# Engineering a nanobody against a Nocardioides anti-sigma factor antagonist

The target is an anti-sigma factor antagonist from the bacterium Nocardioides, or possibly one domain of it. The binding site lies toward its C-terminus and combines strand, loop and helical surfaces.

Target sequence: MSIDMNGLTADVSTHGTQTVVALAGEIDLSNHVALRTALNDLIVGGSVDLVLDLTDVTFMDSTGLGAMIGTRRRVHAFQGSLAIVLTNDAILRVFEVTGLDKVFDLYDSRAAALRKPDTNLSQA

The binder is a 124-residue nanobody with three recognition loops, CDR1 to CDR3, numbered sequentially rather than by an antibody scheme.

Starting sequence: QVQLVESGGGLVQTGDSLRLSCAASGRTISDYSMGWFRQAPGKERELVAAISSSGRRTYYADFAKGRFTISRDNAKNMLYLRMSSLKPEDTAVYYCAADLRLLSTRTAEDYAYWGQGTQVTVSS

This is the structural model for those sequences.
Amino acid sequence: MSIDMNGLTADVSTHGTQTVVALAGEIDLSNHVALRTALNDLIVGGSVDLVLDLTDVTFMDSTGLGAMIGTRRRVHAFQGSLAIVLTNDAILRVFEVTGLDKVFDLYDSRAAALRKPDTNLSQA
Amino acid sequence: QVQLVESGGGLVQTGDSLRLSCAASGRTISDYSMGWFRQAPGKERELVAAISSSGRRTYYADFAKGRFTISRDNAKNMLYLRMSSLKPEDTAVYYCAADLRLLSTRTAEDYAYWGQGTQVTVSS
Repeated sequence: MSIDMNGLTADVSTHGTQTVVALAGEIDLSNHVALRTALNDLIVGGSVDLVLDLTDVTFMDSTGLGAMIGTRRRVHAFQGSLAIVLTNDAILRVFEVTGLDKVFDLYDSRAAALRKPDTNLSQA
Repeated sequence: QVQLVESGGGLVQTGDSLRLSCAASGRTISDYSMGWFRQAPGKERELVAAISSSGRRTYYADFAKGRFTISRDNAKNMLYLRMSSLKPEDTAVYYCAADLRLLSTRTAEDYAYWGQGTQVTVSS
């Protein structure tokens, strides 16, 4: 399913129990409300384990971060999850300068984001 | 779960080169961010170098820049650390570590999986 949001597109697909939202283009003031609405509609519709793939996002400002913070809060209220895939250094820097790289679960590939962590983390 | 085993440590002289290896089993490392840490007696474990799952992003501690090279071979399920121009200060136990997340912070607390370590001793 594809959604067009004024310079930003979202391609929505499923992988097991997770919903992948592949974003392409720019996330800014002109489309952040539409993005928030689209993500909220997915969550209300039952898609509470989300993977946001930002690989093809070329620009993101603080309104994009705000949309992601709101989405994280909402999936957590439904006991779901949010994973973010990004490979673009400029986009990663947006998370880093705000310290939000420590808040979100970031991945550098979709495959990594779709894997669940092992439960045994002990070291001798 | 991923299991990590380091090798290639030993006793060397100042100025020597040494290549450490980390063999992974249980899971392919292709989805994991990985790093090398070291711990000298009486000191905390510190980052030496880190590499993203794809190999596109690398990070080095200041003391390692220009002397050490991290690399990975996902087909062989191996992580490497090539160390050159070794100094007595490099004497430590060296550990391999892995995590599914893209880790922009590089502290030991961020990594889920650890090897048992390999001793490197550099004499004058």

The site includes the target's strand residues Asp105 to Tyr107, the adjoining Asp108 and Ser109, and helical residues such as Asp89, Leu92, Lys102 and Ala112. Each step makes replacements in the incumbent, the best design so far. Every structure and every effect on binding described here comes from computation, not experiment.

## Step 1: A112T

Grafting A112T onto the starting design is predicted to leave its grip on the target essentially unchanged. The binder's Ala112, in CDR3, only grazes target Leu121, and threonine finds no steady partner. Binder Arg56 gains a salt bridge to target Asp108 without evident benefit, and the starting design remains the incumbent.

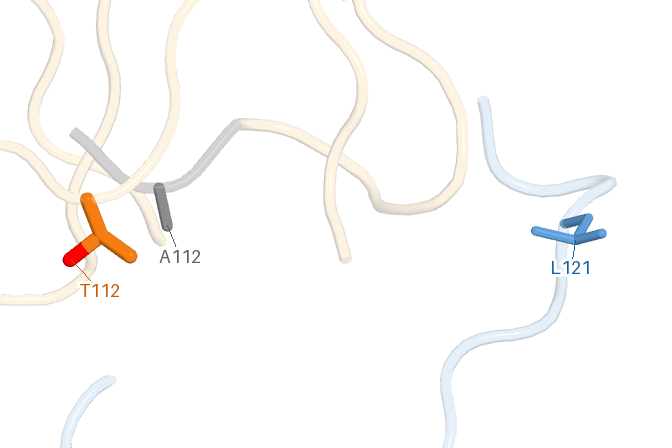
A112T near target Leu121, with the old side chain gray, the new one orange and target residues blue. The close-ups each come from a single predicted structure, whose polar contacts are dashed; the text counts only contacts that most of the models share.

## Step 2: D31S

With the incumbent as the baseline, D31S lowers predicted affinity. In CDR1, Asp31 rests against target Ala112 and forms a salt bridge with target Arg115. Serine is smaller and uncharged, and the variant cannot be placed reliably on the target. Either bulk or charge could be what is missed, so Asp31 stays.

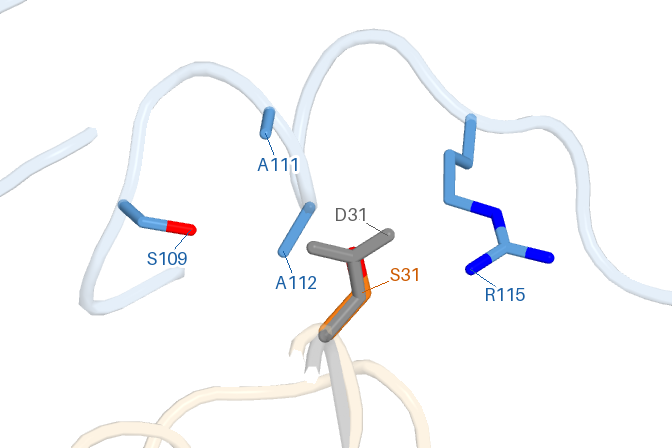
D31S laid onto the earlier design's pose, with target Ser109, Ala111, Ala112 and Arg115.

## Step 3: L102D

Predicted binding strength for the L102D variant seems level with the incumbent's. Leu102 of CDR3 nestles against target Leu92, Leu106, Tyr107 and Asp108, and its backbone hydrogen-bonds to that of Leu106. Of these partners, aspartate retains Tyr107 and hydrogen-bonds to the Asp108 backbone, though it brings like charges together.

The binder shifts, with its Ser54 reaching target Asp108 and its Arg57 reaching target Leu86 and Thr87. These new contacts may offset the losses, but the replacement is not kept.

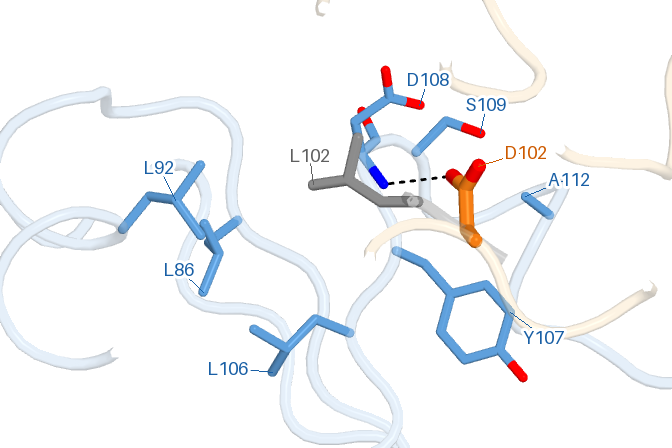
L102D among target Leu92, Leu106, Tyr107 and Asp108.

## Step 4: Y32R+Y113P

With Y32R+Y113P, the binder is expected to bind far less avidly. Tyr32 of CDR1 brushes target Arg115, and Tyr113 of CDR3 lies against target Leu121, whereas the variant has no dependable binding mode. Arginine might repel Arg115, and proline might distort CDR3, but the effects cannot be separated. Both are discarded.

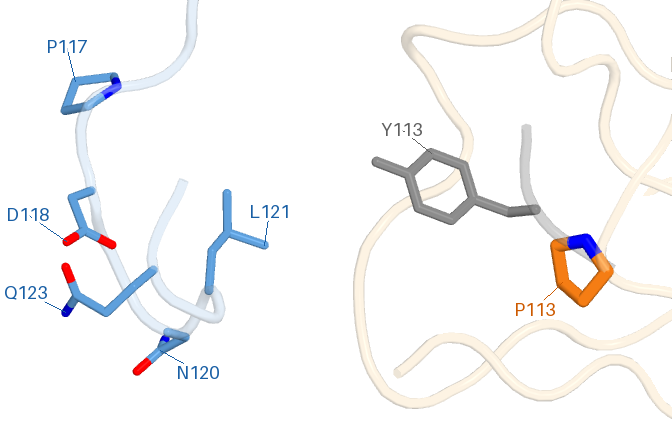
Y113P with target Pro117, Asp118, Asn120, Leu121 and Gln123.

## Step 5: L102P

L102P is flagged in the model as probably much looser than the incumbent. No credible complex emerges to replace leucine's nonpolar contacts and backbone bond with target Leu106. Proline lacks an amide hydrogen and restricts the backbone, so it may prevent both the original fit and the kind of adjustment that aspartate allows. It is rejected.

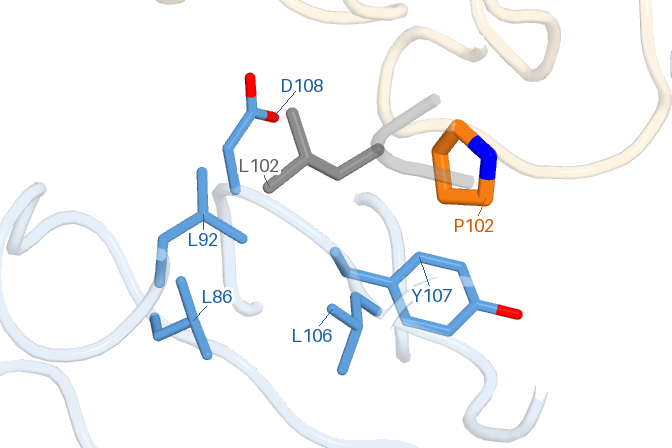
L102P beside target Leu92, Leu106, Tyr107 and Asp108.

## Step 6: R101G

The computed effect of R101G on binding, judged against the incumbent, is a large reduction. Arg101 of CDR3 lies against the ring of target Tyr107, a favorable partner for arginine's flat, charged tip. Glycine removes the side chain and may also slacken the loop, and the binder's position becomes uncertain. Arginine stays.

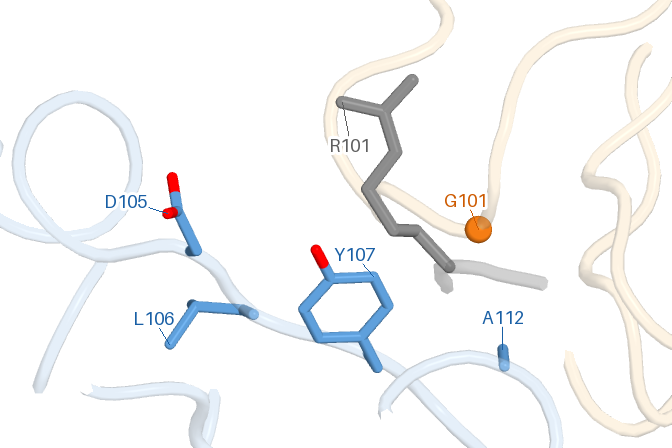
R101G near target Asp105, Leu106, Tyr107 and Ala112.

## Step 7: T28S+L102I

Grafting T28S+L102I onto the incumbent improves its predicted grip. Neither threonine nor serine at CDR1 position 28 touches the target steadily. Ile102 keeps all of leucine's partners and the backbone bond to target Leu106, while binder Arg57 eases away from target Leu92.

Isoleucine's branch near the backbone favors an extended conformation, which might suit pairing with a strand, but this step cannot credit either replacement alone. The double variant becomes the incumbent.

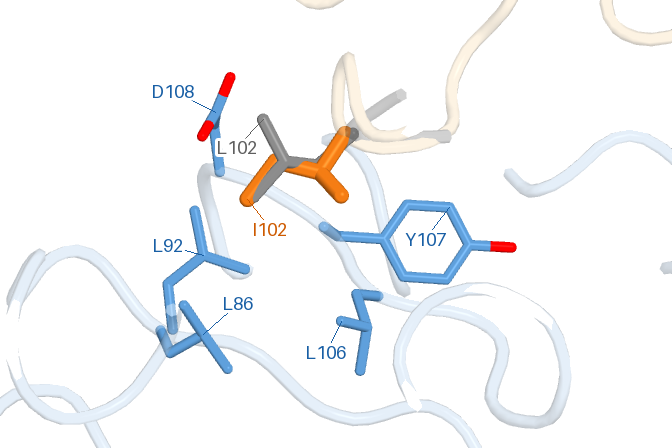
L102I among target Leu86, Leu92, Leu106, Tyr107 and Asp108.

## Step 8: L100F

Relative to the new incumbent, L100F lowers computed affinity. Leu100 of CDR3 sits against target Ala112, Arg115 and Lys116, whereas phenylalanine meets Tyr107, Arg115 and Pro117. Binder Asp31 loses its contact with target Ala112, and binder Arg56 loses a salt bridge to target Asp89. The larger ring may unsettle the wider interface, so leucine is retained.

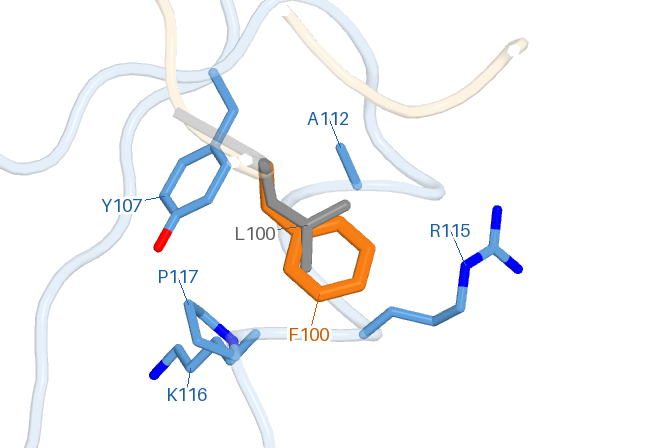
L100F with target Tyr107, Ala112, Arg115, Lys116 and Pro117.

## Step 9: R101M

Modelled binding strength for the R101M variant seems lower than for the incumbent. Methionine preserves much of arginine's length and flexibility, yet the variant has no well-defined placement. This suggests that a long side chain is not enough beside target Tyr107, and that the charged tip matters. Methionine is not adopted.

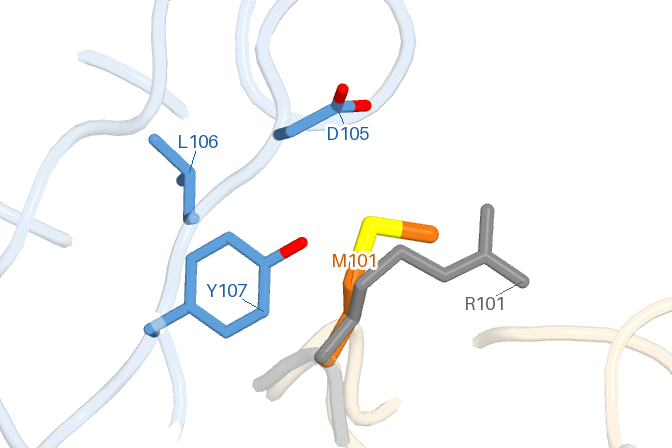
R101M beside target Asp105, Leu106 and Tyr107.

## Step 10: R101Y

With R101Y, the binder may well bind much less avidly, according to the prediction. Tyrosine could in principle stack on target Tyr107 in arginine's place, but no trustworthy complex results. Glycine, methionine and tyrosine all lack a positive charge, which may be useful near both that ring and the target's acidic Asp105. Arg101 remains.

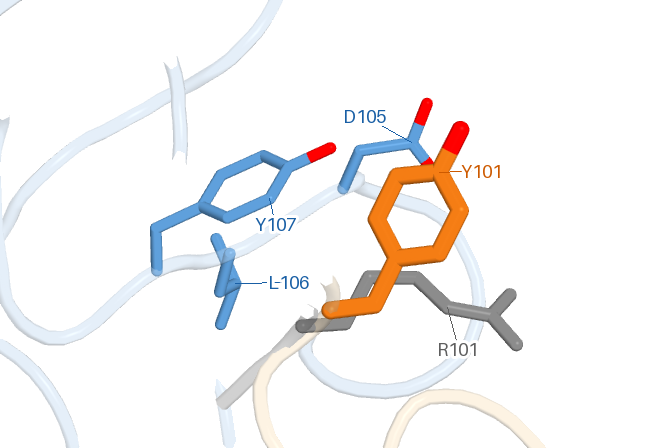
R101Y beside target Asp105, Leu106 and Tyr107.

## Step 11: I102L

I102L is predicted to be probably looser than the incumbent. Leucine touches the same target residues as isoleucine and keeps the backbone bond, but the binder shifts. Its Arg101 gains contact with target Asp105, while its Asp31 loses the salt bridge to target Arg115.

Because Ser28 is still present, this reversal isolates position 102 and supports a contribution from isoleucine in step 7. Side-chain shape apparently influences how the whole binder sits, and Ile102 is kept.

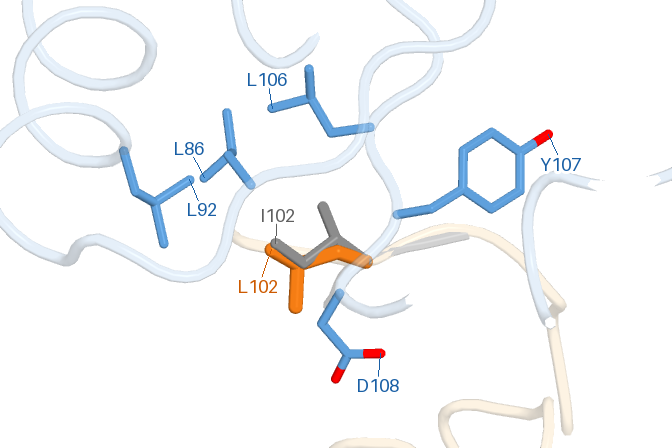
I102L among target Leu86, Leu92, Leu106, Tyr107 and Asp108.

## Step 12: S52H+S104N

The predicted effect of S52H+S104N on binding is a reduction. In CDR2, Ser52 skims target Asp108, and histidine only skims Asp108 and Leu92. In CDR3, Ser104 rests on target Asp101, while asparagine hydrogen-bonds to Asp101 and Glu96. Binder Arg101 also gains a salt bridge to target Asp105, although binder Leu100 leaves target Lys116.

These mostly favorable contacts do not explain the decline, and neither replacement can be singled out. Both are dropped.

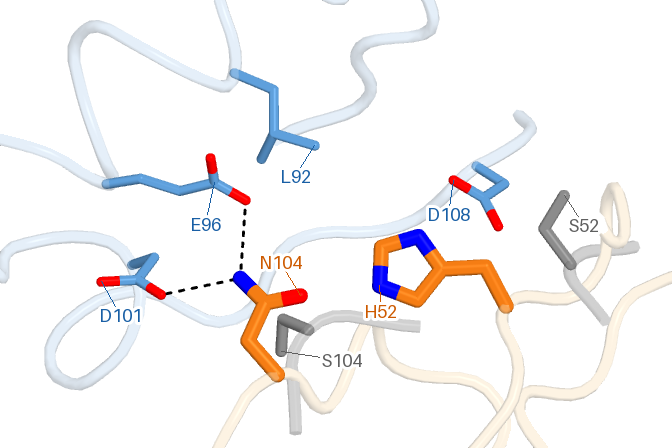
S104N and S52H with target Leu92, Glu96, Asp101 and Asp108.

## Step 13: R57T

Grafting R57T onto the incumbent greatly loosens its modelled grip. Arg57 of CDR2 makes only glancing contact with target Asp89 and Leu92 here, yet with threonine the binder finds no convincing orientation. Such light contact hardly accounts for the loss, though a long, positive side chain may help steer CDR2 toward this acidic patch. Arginine is retained.

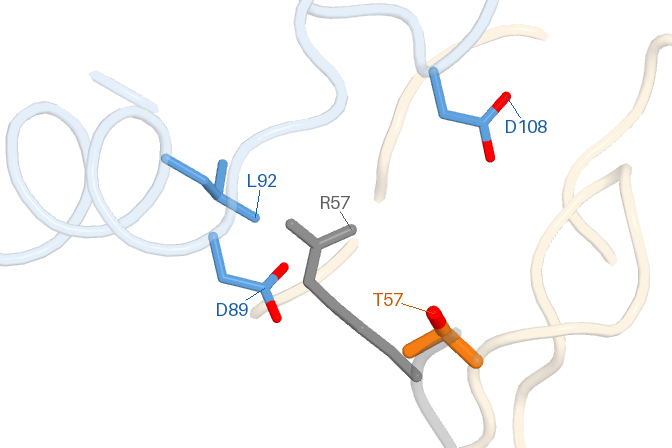
R57T near target Asp89, Leu92 and Asp108.

## Step 14: T105D

Taking the incumbent as the baseline, T105D raises predicted affinity. Thr105 of CDR3 scarcely reaches target Lys102, whereas aspartate forms a salt bridge with it. Binder Ser53 also settles against target Asp108, and binder Arg57 against target Leu92, though binder Asp31 loses some contact with target Arg115. Turning a marginal contact into a complementary charge pair is the likely benefit. This variant becomes the incumbent.

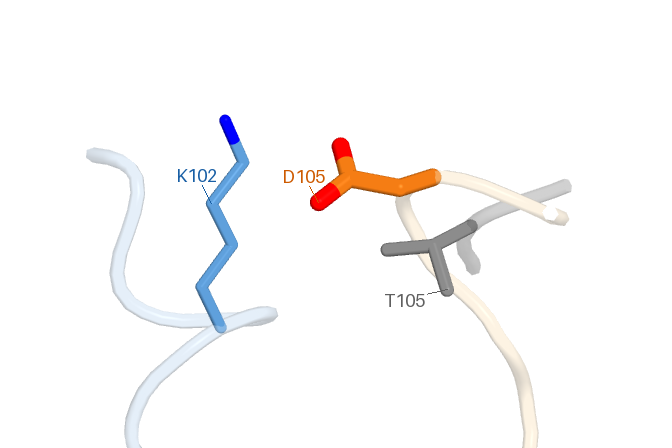
T105D beside target Lys102.

## Step 15: R57N

Computed binding strength for the R57N variant seems lower than for the incumbent. Arg57 now forms salt bridges with target Asp89 and Asp108 and leans on Leu92. The shorter, neutral asparagine merely brushes Asp89, and binder Ser53 loses its packing against Asp108. As with threonine, the missing reach and charge plausibly explain the result, and Arg57 stays.

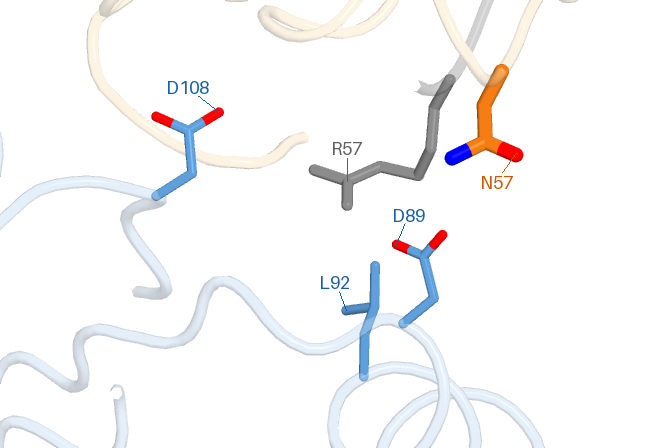
R57N near target Asp89, Leu92 and Asp108.

## Step 16: R27F

With R27F, the binder is predicted to bind far less avidly. Arg27 of CDR1 has only slight contact with target Arg115, while phenylalanine joins binder Val2 against target Leu121. Meanwhile, binder Asp31 loses a hydrogen bond to target Ser109, and binder Arg56 loses its salt bridge to target Asp89. The new hydrophobic contact may draw the binder out of register, and it is not carried forward.

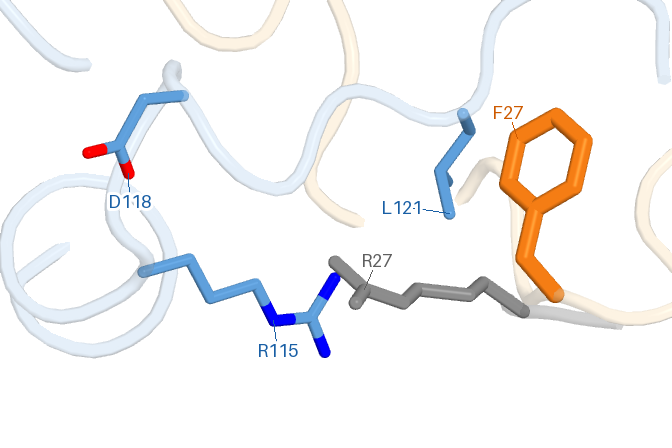
R27F with target Arg115, Asp118 and Leu121.

## Step 17: A112S

A112S is probably indistinguishable from the incumbent in predicted binding. Neither alanine nor serine at this CDR3 position holds a steady contact with the target. Together with step 1, this suggests that small side chains are interchangeable here. The incumbent stands.

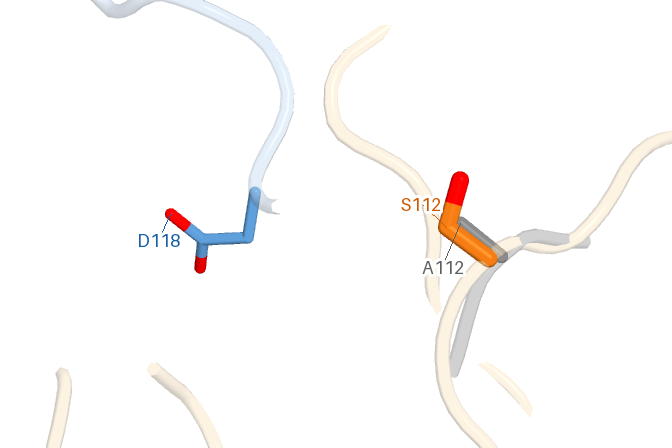
A112S with target Asp118.

## Step 18: D31I

The computed effect of D31I on binding, judged against the incumbent, is an improvement. Asp31 hydrogen-bonds to target Ser109, rests on Ala112 and pairs with Arg115. Isoleucine keeps only the contact with Ala112, but a nonpolar side chain suits that methyl group and is less costly to remove from water.

Serine and isoleucine both give up the charge, so the loss in step 2, although in an earlier background, more likely reflects too little nonpolar bulk. Ile31 is adopted.

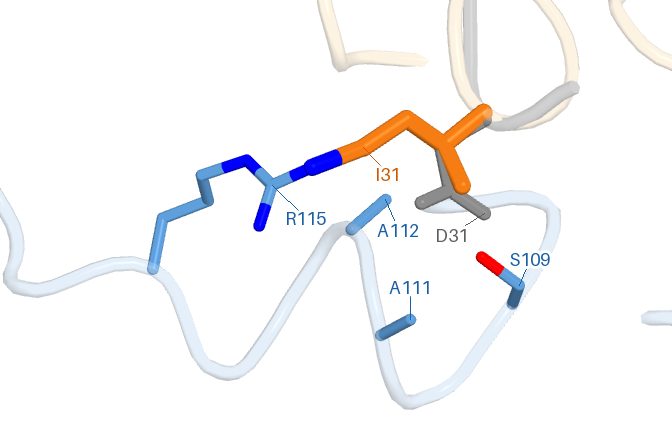
D31I with target Ser109, Ala111, Ala112 and Arg115.

## The final design

The best design overall carries T28S+D31I+L102I+T105D. It is predicted to bind far better than the starting nanobody, and its interface is modelled with confidence.

Final sequence: QVQLVESGGGLVQTGDSLRLSCAASGRSISIYSMGWFRQAPGKERELVAAISSSGRRTYYADFAKGRFTISRDNAKNMLYLRMSSLKPEDTAVYYCAADLRILSDRTAEDYAYWGQGTQVTVSS

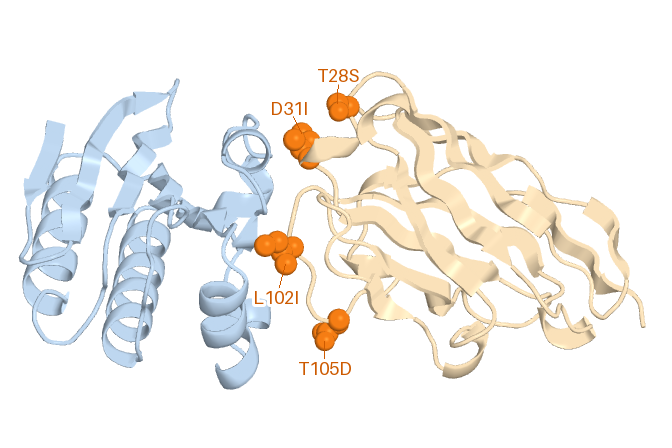
The final complex, with the target pale blue, the binder pale orange and side chains that differ from the start as orange spheres.

## What the target asks of a binder

At the center, the predictions favor isoleucine at binder position 102, lying against target Leu92 and Tyr107 and pairing its backbone with Leu106. Beside it they favor Arg101 against target Tyr107. Medium-sized aliphatic side chains, binder Leu100 and Ile31, cover target Ala112.

Around this core they favor complementary charges. Binder Arg57 pairs with target Asp89 and Asp108, and binder Asp105 with target Lys102. Binder Arg56, Ser53 and Ser104 add contacts with target Asp89, Asp108 and Asp101 respectively, though none is varied alone.

The predictions argue against proline at binder position 102, neutral residues at 57 or 101, serine at 31 and phenylalanine at 27 or 100. Extra contacts do not guarantee a better computed result, and they appear most useful when the rest of the interface stays in place.